The only tryptophan in the small ribosomal subunit protein bS6 from Chloroflexota lies on an exposed strand, among arginines, tyrosines and small nonpolar residues. This mixed surface was the site addressed by a 93-residue minibinder. The structures and binding effects described here are all computed estimates, and only experiments could confirm them.

Target, bS6: MREYEMTFIITPDLEQEQIDATIEEVQKLVVSQGGQVSKTDVWGRRRLAYPIRKKREGYYVVMQMQLPPEALKELDHSLKLNESILRYLIVRTDK

Starting binder: GELEKQIERVYDIVLDFLNNYDEDEESGGVATFQLKGEPWILEIDFPDGEYVFAAIAKSSEPDSEPPKVAVNKEVVLKNLRKDVEEYMKELAQ

The predicted pose of the binder on its target:
Amino acid sequence: MREYEMTFIITPDLEQEQIDATIEEVQKLVVSQGGQVSKTDVWGRRRLAYPIRKKREGYYVVMQMQLPPEALKELDHSLKLNESILRYLIVRTDK
Amino acid sequence: GELEKQIERVYDIVLDFLNNYDEDEESGGVATFQLKGEPWILEIDFPDGEYVFAAIAKSSEPDSEPPKVAVNKEVVLKNLRKDVEEYMKELAQ
């Protein structure tokens, strides 16, 4: 198990219920890969530094998690396919 | 100190992202760092052949436009550490 931080931006085209569902879906995805989510910090709606897919704003979420490092490829693949997520990055935090 | 640790963190994140960036995929990155006692989000993007950083504090107004630093793609790795350091020191003032 290693510690990771995932930051992701959810499309602004969703209602609050759908945003909450997307966050929950990501949490379940982490658990399905043998990990756990220790903290979820929802920053809320913010202006993007640059338009992404013609969107000018998004919902920012920061998630602290623990995962076996071999699970990162599958997690990354699943996040890449999620059309509700405009952008994400996973960074290792336990060095 | 603490500022130097966060400069190193940001530098490592940007460097790792640049080393794994696929130019055929118009992708960017988003990550966090700590400054002035609060978390900040760093956005990394590559509009029109430039590497651009922008950072926004958690306490920032939702509609605020973050300050941006644009770095020439051809020289970005040569000057990356200095560019990150100067940007973060400016934010820290």
């Amino acid at each position: 198990m290693r510690e990771y931080e995932m930051t992701f931006i959810i499309t602004p085209d969703l209602e609050q219920e759908q945003i909450d569902a997307t966050i929950e879906e990501v949490q379940k995805l982490v658990v399905s890969q043998g990990g756990q989510v220790s903290k979820t910090d929802v920053w809320g709606r913010r202006r993007l530094a640059y338009p992404i897919r013609k969107k000018r704003e998004g919902y920012y979420v920061v998630m602290q998690m623990q995962l076996p490092p071999e699970a990162l490829k599958e997690l990354d693949h699943s996040l890449k396919l999620n059309e509700s997520i405009l952008r994400y990055l996973i960074v290792r935090t336990d060095k | 100190g603490e500022l130097e640790k966060q400069i190193e963190r940001v530098y490592d994140i940007v460097l790792d992202f640049l080393n794994n960036y696929d130019e055929d995929e118009e992708s960017g990155g988003v990550a966090t760092f700590q400054l002035k006692g609060e978390p900040w989000i760093l956005e990394i993007d590559f509009p029109d052949g430039e590497y651009v950083f922008a950072a926004i504090a958690k306490s920032s107004e939702p509609d605020s436009e973050p300050p941006k630093v644009a770095v020439n793609k051809e020289v970005v790795l040569k000057n990356l550490r200095k560019d990150v350091e100067e940007y973060m020191k400016e934010l820290a003032q």

In the starting model, binder strand 1 placed Val30 on target residues Thr7, Ile9, Arg87 and Tyr88, and Thr32 beside Glu5 and Val62. On strand 2, Pro39 and Ile41 packed against Trp43, Glu43 hydrogen-bonded to Tyr60 and the backbone of Ala49, and Asp45 formed a salt bridge with Arg87. Helix 1 added an Arg9 salt bridge to Glu5 and packing of Ile13 on Val91. Each candidate below changed the incumbent, the best design so far.

Following G28I/D45F, the target was predicted to be bound worse than by the incumbent, which was kept. Gly28, on strand 1, had made only slight contact with Arg87 and Tyr88; Ile28 packed on Ile52 and Arg87. On strand 2, Phe45 kept the packing on Tyr50 but lost Asp45's salt bridge with Arg87. That lost charge pairing may have mattered, though the two changes were not separated.

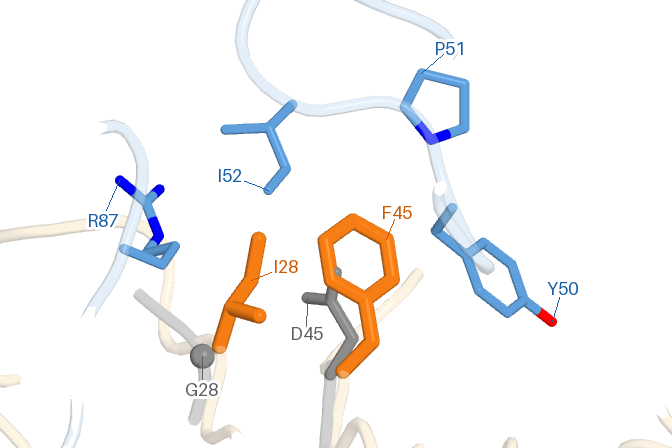
Close-up of G28I/D45F near target residues Tyr50, Ile52 and Arg87, with the old side chains in gray, the new ones in orange and the target's residues in blue. Dashes in these pictures mark polar contacts in a single prediction; the text follows the consensus of the predictions, so the two can differ.

With G28Q/V30N applied, binding to the target was presumably reduced, and the incumbent stayed. Gln28 gained a hydrogen bond to Arg87 and packing on Ile52. Asn30, however, kept only Thr7 of the four target residues that Val30 had covered. A polar side chain probably suited this largely nonpolar patch less well.

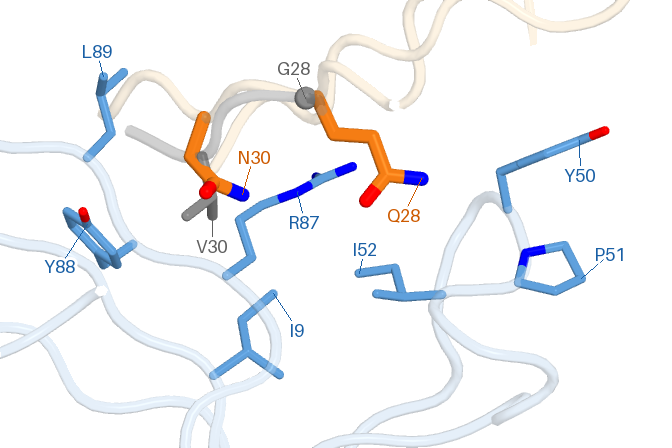
Close-up of G28Q/V30N near target residues Ile9, Ile52, Arg87 and Tyr88.

The predicted binding outcome for V52R/I56Y, with the incumbent as the point of comparison, was a gain, and both changes were carried forward. Both positions lie on strand 3. Val52 had no steady target contact, whereas Arg52 packed on Tyr50. Ile56 had packed on Arg46; Tyr56 packed on Ala49 instead and hydrogen-bonded to Tyr60. The added polar and aromatic contacts plausibly helped, but the pair was tested only together.

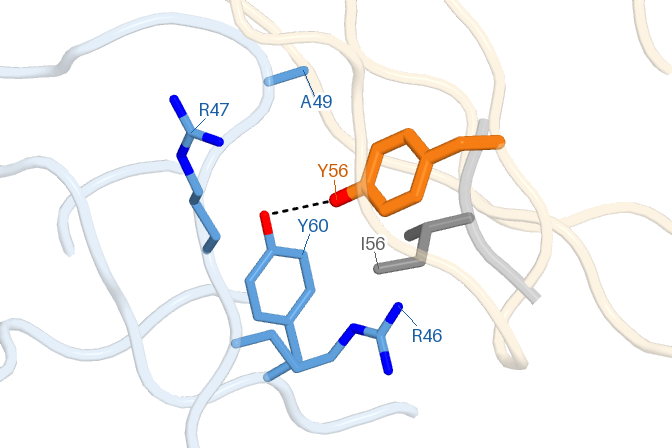
Close-up of I56Y near target residues Arg46, Ala49 and Tyr60.

The model suggested that E43Y/S64W left affinity for the target about where it was, and the incumbent was retained. Tyr43 kept Glu43's hydrogen bonds to Tyr60 and the backbone of Ala49, and added packing on Ile9. In a loop, Trp64 packed on Ala49 and Tyr50, where Ser64 had only grazed Arg47. The backbone hydrogen bond from Ile44 to Arg87 disappeared, which may have offset the new packing.

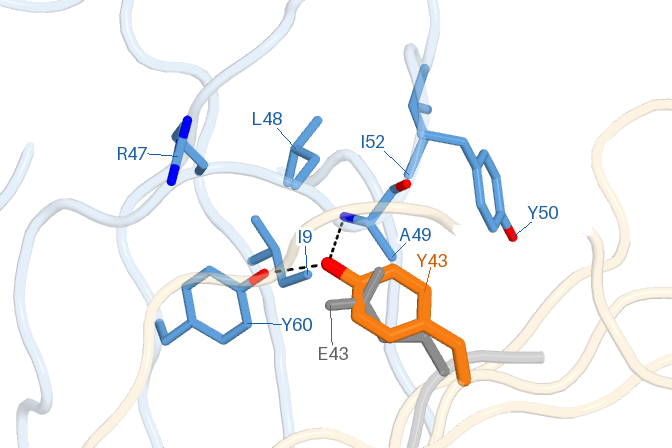
Close-up of E43Y near target residues Ile9, Ala49, Tyr50 and Tyr60.

Comment attached to G28I/T32R: it seemed, by prediction, to hurt binding badly, and neither change was kept. Ile28 again packed on Ile52 and Arg87. Arg32 exchanged Thr32's hydrogen bond to Glu5 for a salt bridge, but lost the packing on Trp43. Elsewhere, Asp45 lost its salt bridge with Arg87. The new charge pair evidently did not compensate in the model, perhaps because a long charged side chain fits poorly beside Trp43.

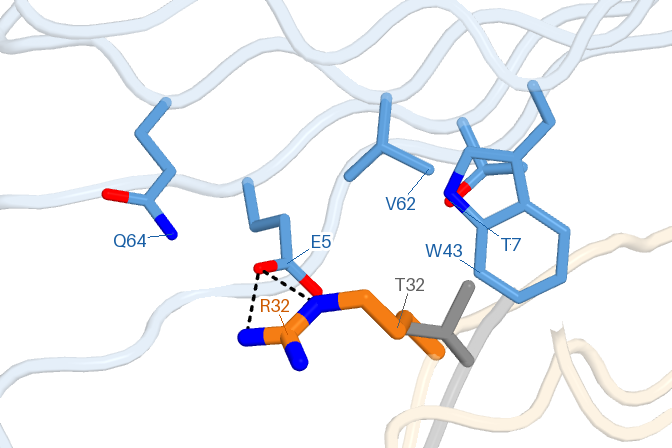
Close-up of T32R near target residues Glu5, Trp43 and Val62.

Following T32V/S60G, the target was predicted to be bound better than by the incumbent, and the pair was carried forward. Val32 gave up the hydrogen bond to Glu5 but still packed on Trp43 and Val62. In the loop after strand 3, Gly60 kept the backbone hydrogen bond to Arg46 that Ser60 had made. A nonpolar side chain probably suited the space between Trp43 and Val62, although the share owed to S60G is unknown.

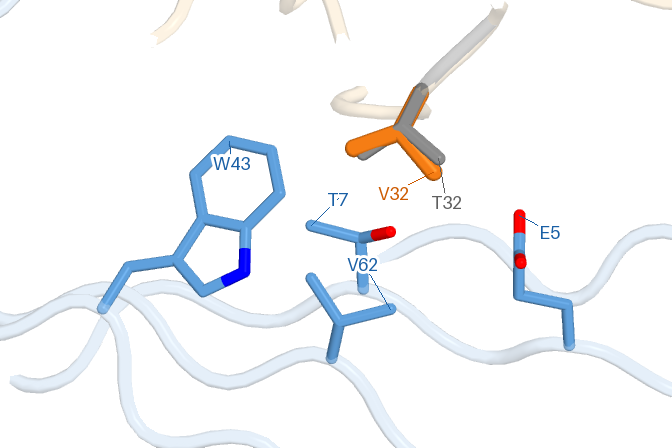
Close-up of T32V near target residues Glu5, Trp43 and Val62.

With D22E/E43F applied, binding to the target was presumably reduced, and the incumbent stood. Glu22, in a loop, gained a salt bridge with Lys80. Phe43 packed more widely, reaching Ile9, Leu48 and Tyr50, but could not replace Glu43's side-chain hydrogen bonds to Tyr60 and the backbone of Ala49. Losing that polar pairing is a likely reason for the decline.

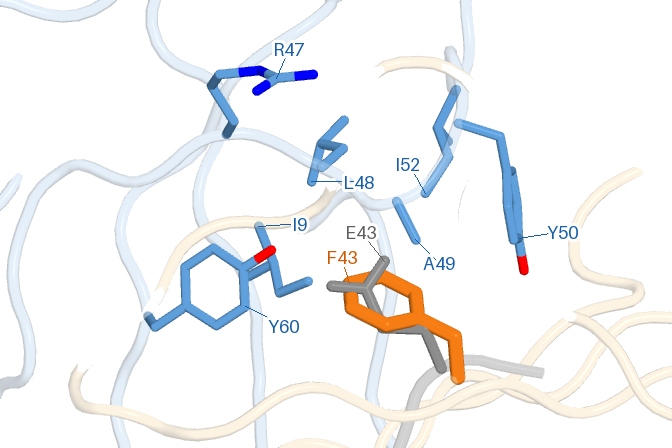
Close-up of E43F near target residues Ile9, Leu48, Ala49, Tyr50 and Tyr60.

The predicted binding outcome for P62M/P67S, with the incumbent as the point of comparison, was a large loss, and both changes were dropped. Pro62 had packed on Arg47 and Ala49 and made a backbone hydrogen bond to Arg47; Pro67 had packed on Tyr50. Neither Met62 nor Ser67 held a steady target contact. Replacing rigid prolines may have loosened this loop, but the model cannot say which mattered more.

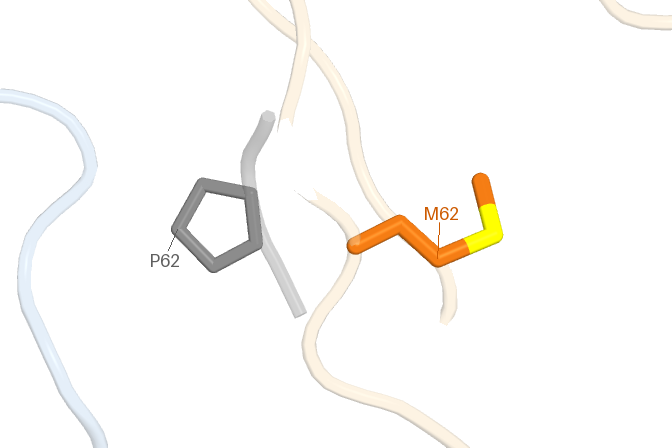
Close-up of P62M, with the old binder laid onto the new pose and no target residue close enough to be drawn.

The model suggested that D45F/Y56W left affinity for the target much lower than before, so the incumbent remained. Phe45 packed on Ala49 and Tyr50 but again lost the salt bridge with Arg87. Trp56 packed on Arg46 and Tyr60, without Tyr56's hydrogen bonds to Tyr60 and the backbone of Arg47. Extra aromatic surface apparently did not make up for the lost polar contacts.

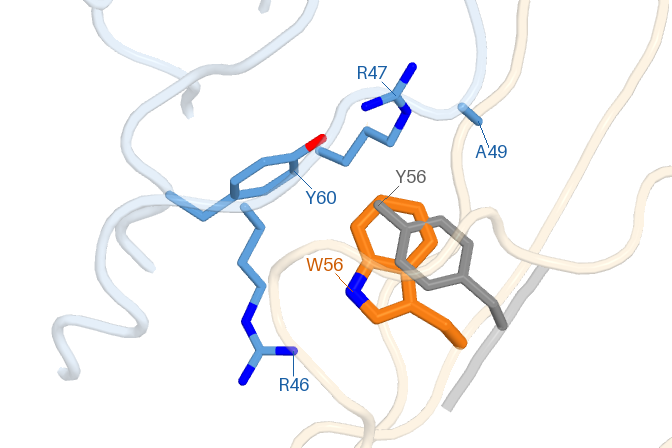
Close-up of Y56W near target residues Arg46, Arg47, Ala49 and Tyr60.

Comment attached to V32R/P62Q: it seemed, by prediction, to hurt binding badly, and the incumbent was kept. Val32 had packed on Trp43 and Val62, and Pro62 on Arg47 and Ala49. The modelled complex was too uncertain for the new contacts to be read. A charge placed against nonpolar Val62 is a possible cause, but P62Q may have contributed equally.

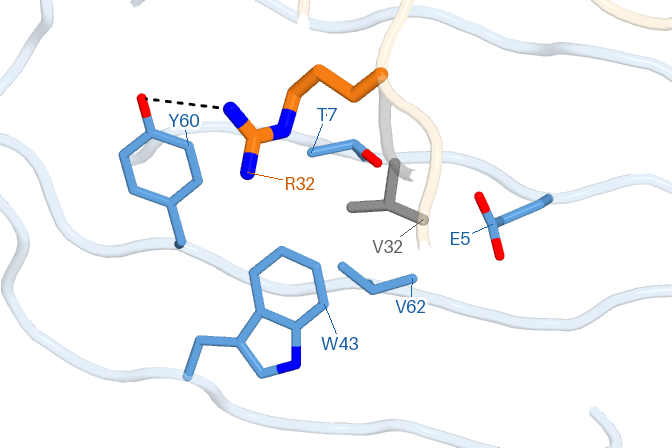
Close-up of V32R near target residues Glu5, Trp43 and Val62.

Following E43R/Y56I, the target was predicted to be bound far worse than by the incumbent, which stayed in place. Both original side chains had hydrogen-bonded to Tyr60, Glu43 also to the backbone of Ala49 and Tyr56 to that of Arg47. Again the model did not settle on a reliable arrangement. Arg43 reversed the charge in an arginine-rich site, and Ile56 could not hydrogen-bond through its side chain; either could have been harmful.

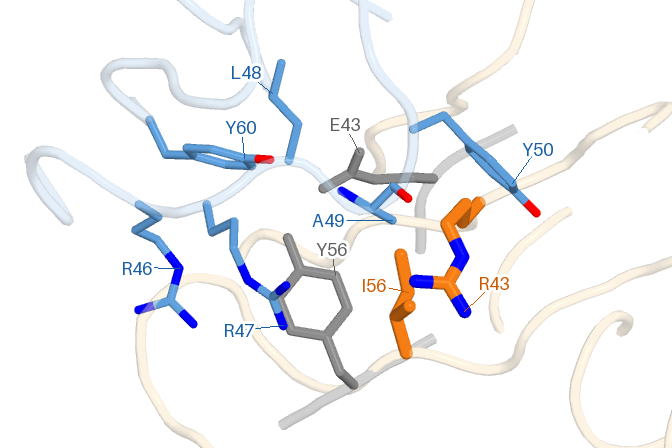
Close-up of E43R/Y56I, laid onto the earlier design's pose, near target residues Arg47, Ala49 and Tyr60.

With V30S/E43W applied, binding to the target was presumably much reduced, and neither change was adopted. Ser30 retained only Thr7, losing Ile9, Tyr60, Arg87 and Tyr88. Trp43 packed broadly, from Ile9 to Tyr60, but without Glu43's hydrogen bonds. Backbone hydrogen bonds from Phe53 and Ala54 to Tyr50 also vanished. The small polar serine probably left the nonpolar patch poorly covered.

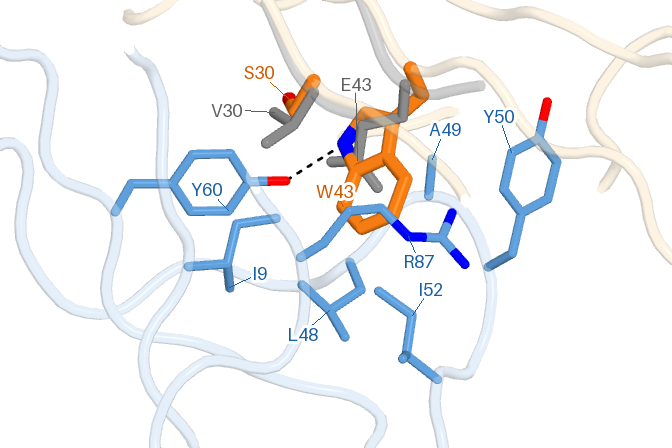
Close-up of V30S/E43W near target residues Ile9, Ala49, Tyr50, Tyr60 and Arg87.

The predicted binding outcome for A54S/A57R, with the incumbent as the point of comparison, was a loss, and the incumbent continued. On strand 3, Ser54 kept the backbone hydrogen bond to Tyr50 and replaced Ala54's packing with a side-chain hydrogen bond to the same residue. Position 57 made only marginal contact with Arg46 before and after. Bringing a second positive charge near Arg46 may have been unfavorable.

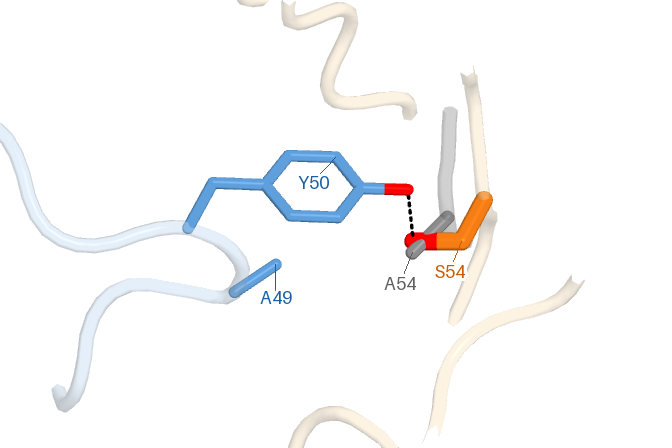
Close-up of A54S near target residues Ala49 and Tyr50.

The model suggested that I13Y/D63Y left affinity for the target much lower than before, and both changes were set aside. Tyr13, on helix 1, still packed on Val91, as Ile13 had. In the loop, Tyr63 lost Asp63's slight contact with Arg47, and the backbone hydrogen bonds from Ala54 to Tyr50 and Pro62 to Arg47 were gone. Removing a negative charge near Arg47 may have contributed.

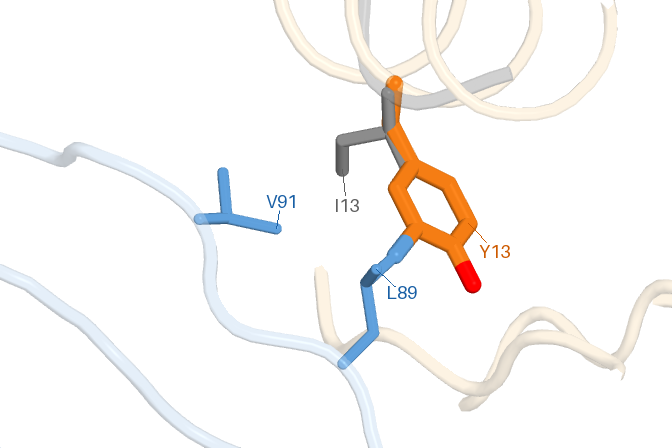
Close-up of I13Y near target residues Leu89 and Val91.

Comment attached to I13L/A54L: it seemed, by prediction, to hurt binding badly, and the incumbent was unchanged. Leu13 still packed on Val91. Leu54 packed on Ala49 as well as Tyr50, but the backbone hydrogen bond from position 54 to Tyr50 was lost. The larger side chain may have disturbed the close approach of strand 3.

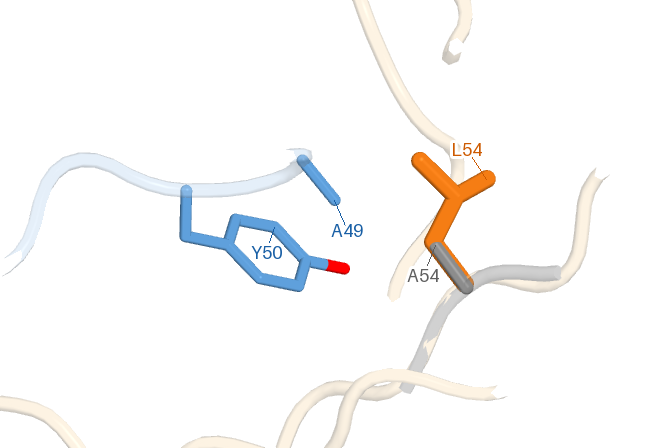
Close-up of A54L near target residues Ala49 and Tyr50.

Following Y56F/E61D, the target was predicted to be bound worse than by the incumbent, which was retained. Phe56 packed on Trp43, Arg46 and Tyr60 but lost Tyr56's hydrogen bonds. In the loop, the shorter Asp61 lost Glu61's salt bridge with Arg47. New salt bridges from Glu25 to Lys80 and Lys58 to Asp41 did not reverse the result. The lost polar contacts offer a plausible explanation, without isolating either change.

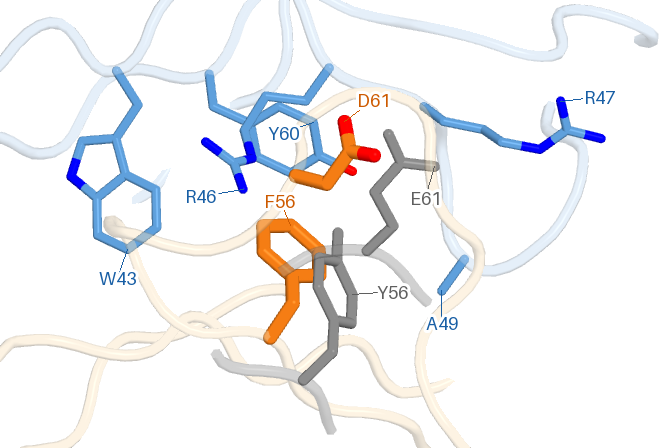
Close-up of Y56F/E61D near target residues Trp43, Arg46, Arg47 and Tyr60.

With V14L/Y51F applied, binding to the target was presumably enhanced, and both changes were carried forward. Position 14, on helix 1, and position 51, in a loop, had no steady target contact before or after. Tyr56 even lost its hydrogen bond to the backbone of Arg47. The contacts therefore do not explain the gain.

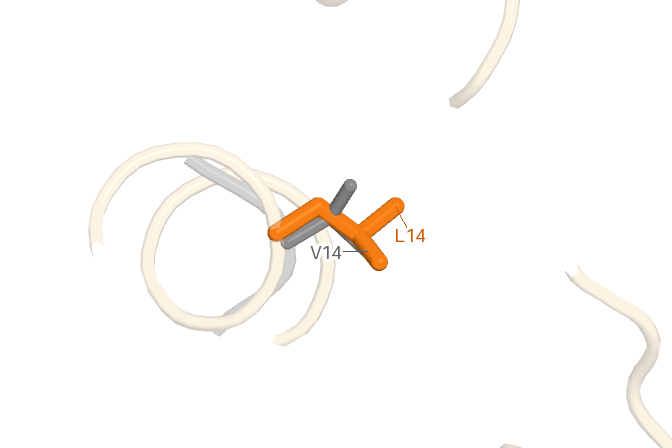
Close-up of V14L, with no target residue close enough to be drawn.

The predicted binding outcome for G28N/E43Y, with the incumbent as the point of comparison, was a loss, and the incumbent stood. Asn28 packed on Arg87. Tyr43 kept both hydrogen bonds and reached Ile9 and Tyr50, but no longer packed on Tyr60. Val30 also lost Tyr60, and Ile44 its backbone hydrogen bond to Arg87. These scattered losses may outweigh the new contacts.

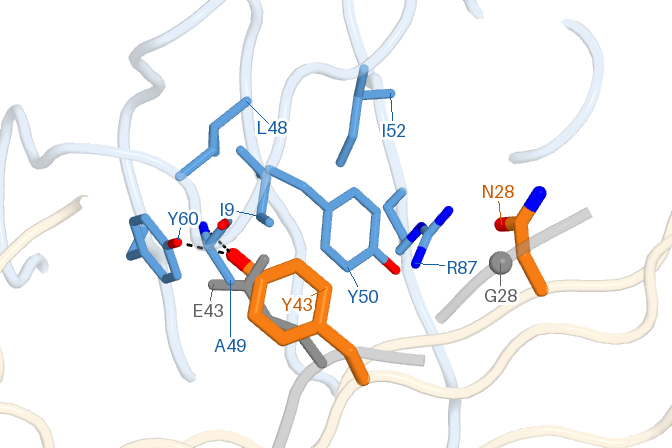
Close-up of G28N/E43Y near target residues Ile9, Ala49, Tyr50, Tyr60 and Arg87.

The best design overall was therefore the one carrying V14L, T32V, Y51F, V52R, I56Y and S60G, predicted to bind far better than the starting binder.

Final binder: GELEKQIERVYDILLDFLNNYDEDEESGGVAVFQLKGEPWILEIDFPDGEFRFAAYAKSGEPDSEPPKVAVNKEVVLKNLRKDVEEYMKELAQ

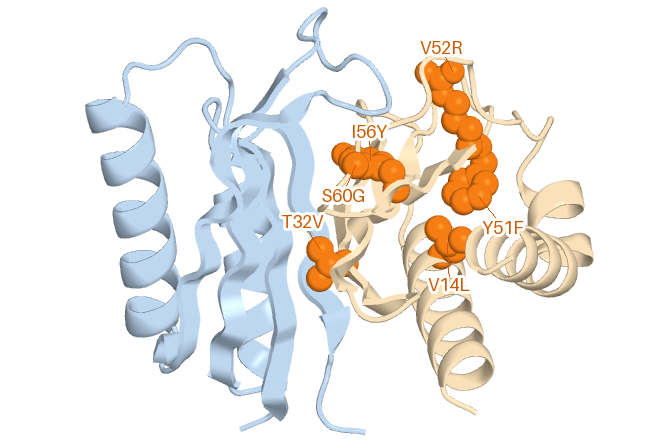
The whole final complex, with the target in pale blue, the binder in pale orange and the side chains that differ from the start as orange spheres.

For this target, the predictions favored a nonpolar core edged with matched polar groups. Position 30 appeared to need valine across Thr7, Ile9, Arg87 and Tyr88, since both polar replacements accompanied losses. Position 32 favored a compact nonpolar side chain against Trp43 and Val62; arginine fared badly twice. At 43, glutamate served Tyr60 and the Ala49 backbone: tyrosine came closest to matching it, while phenylalanine, tryptophan and arginine all accompanied losses. Asp45 was best left to pair with Arg87, and Tyr56 to hydrogen-bond with Tyr60. Glu61, opposite Arg47, Pro62 and a small alanine at 54 also seemed worth keeping, as did Gly28 and Ile13, although the contacts explain those last two poorly. What to avoid was extra bulk or aromatic surface bought with lost hydrogen bonds or salt bridges, and added positive charge near the arginines. Because changes were always made in pairs, each of these lessons remains provisional.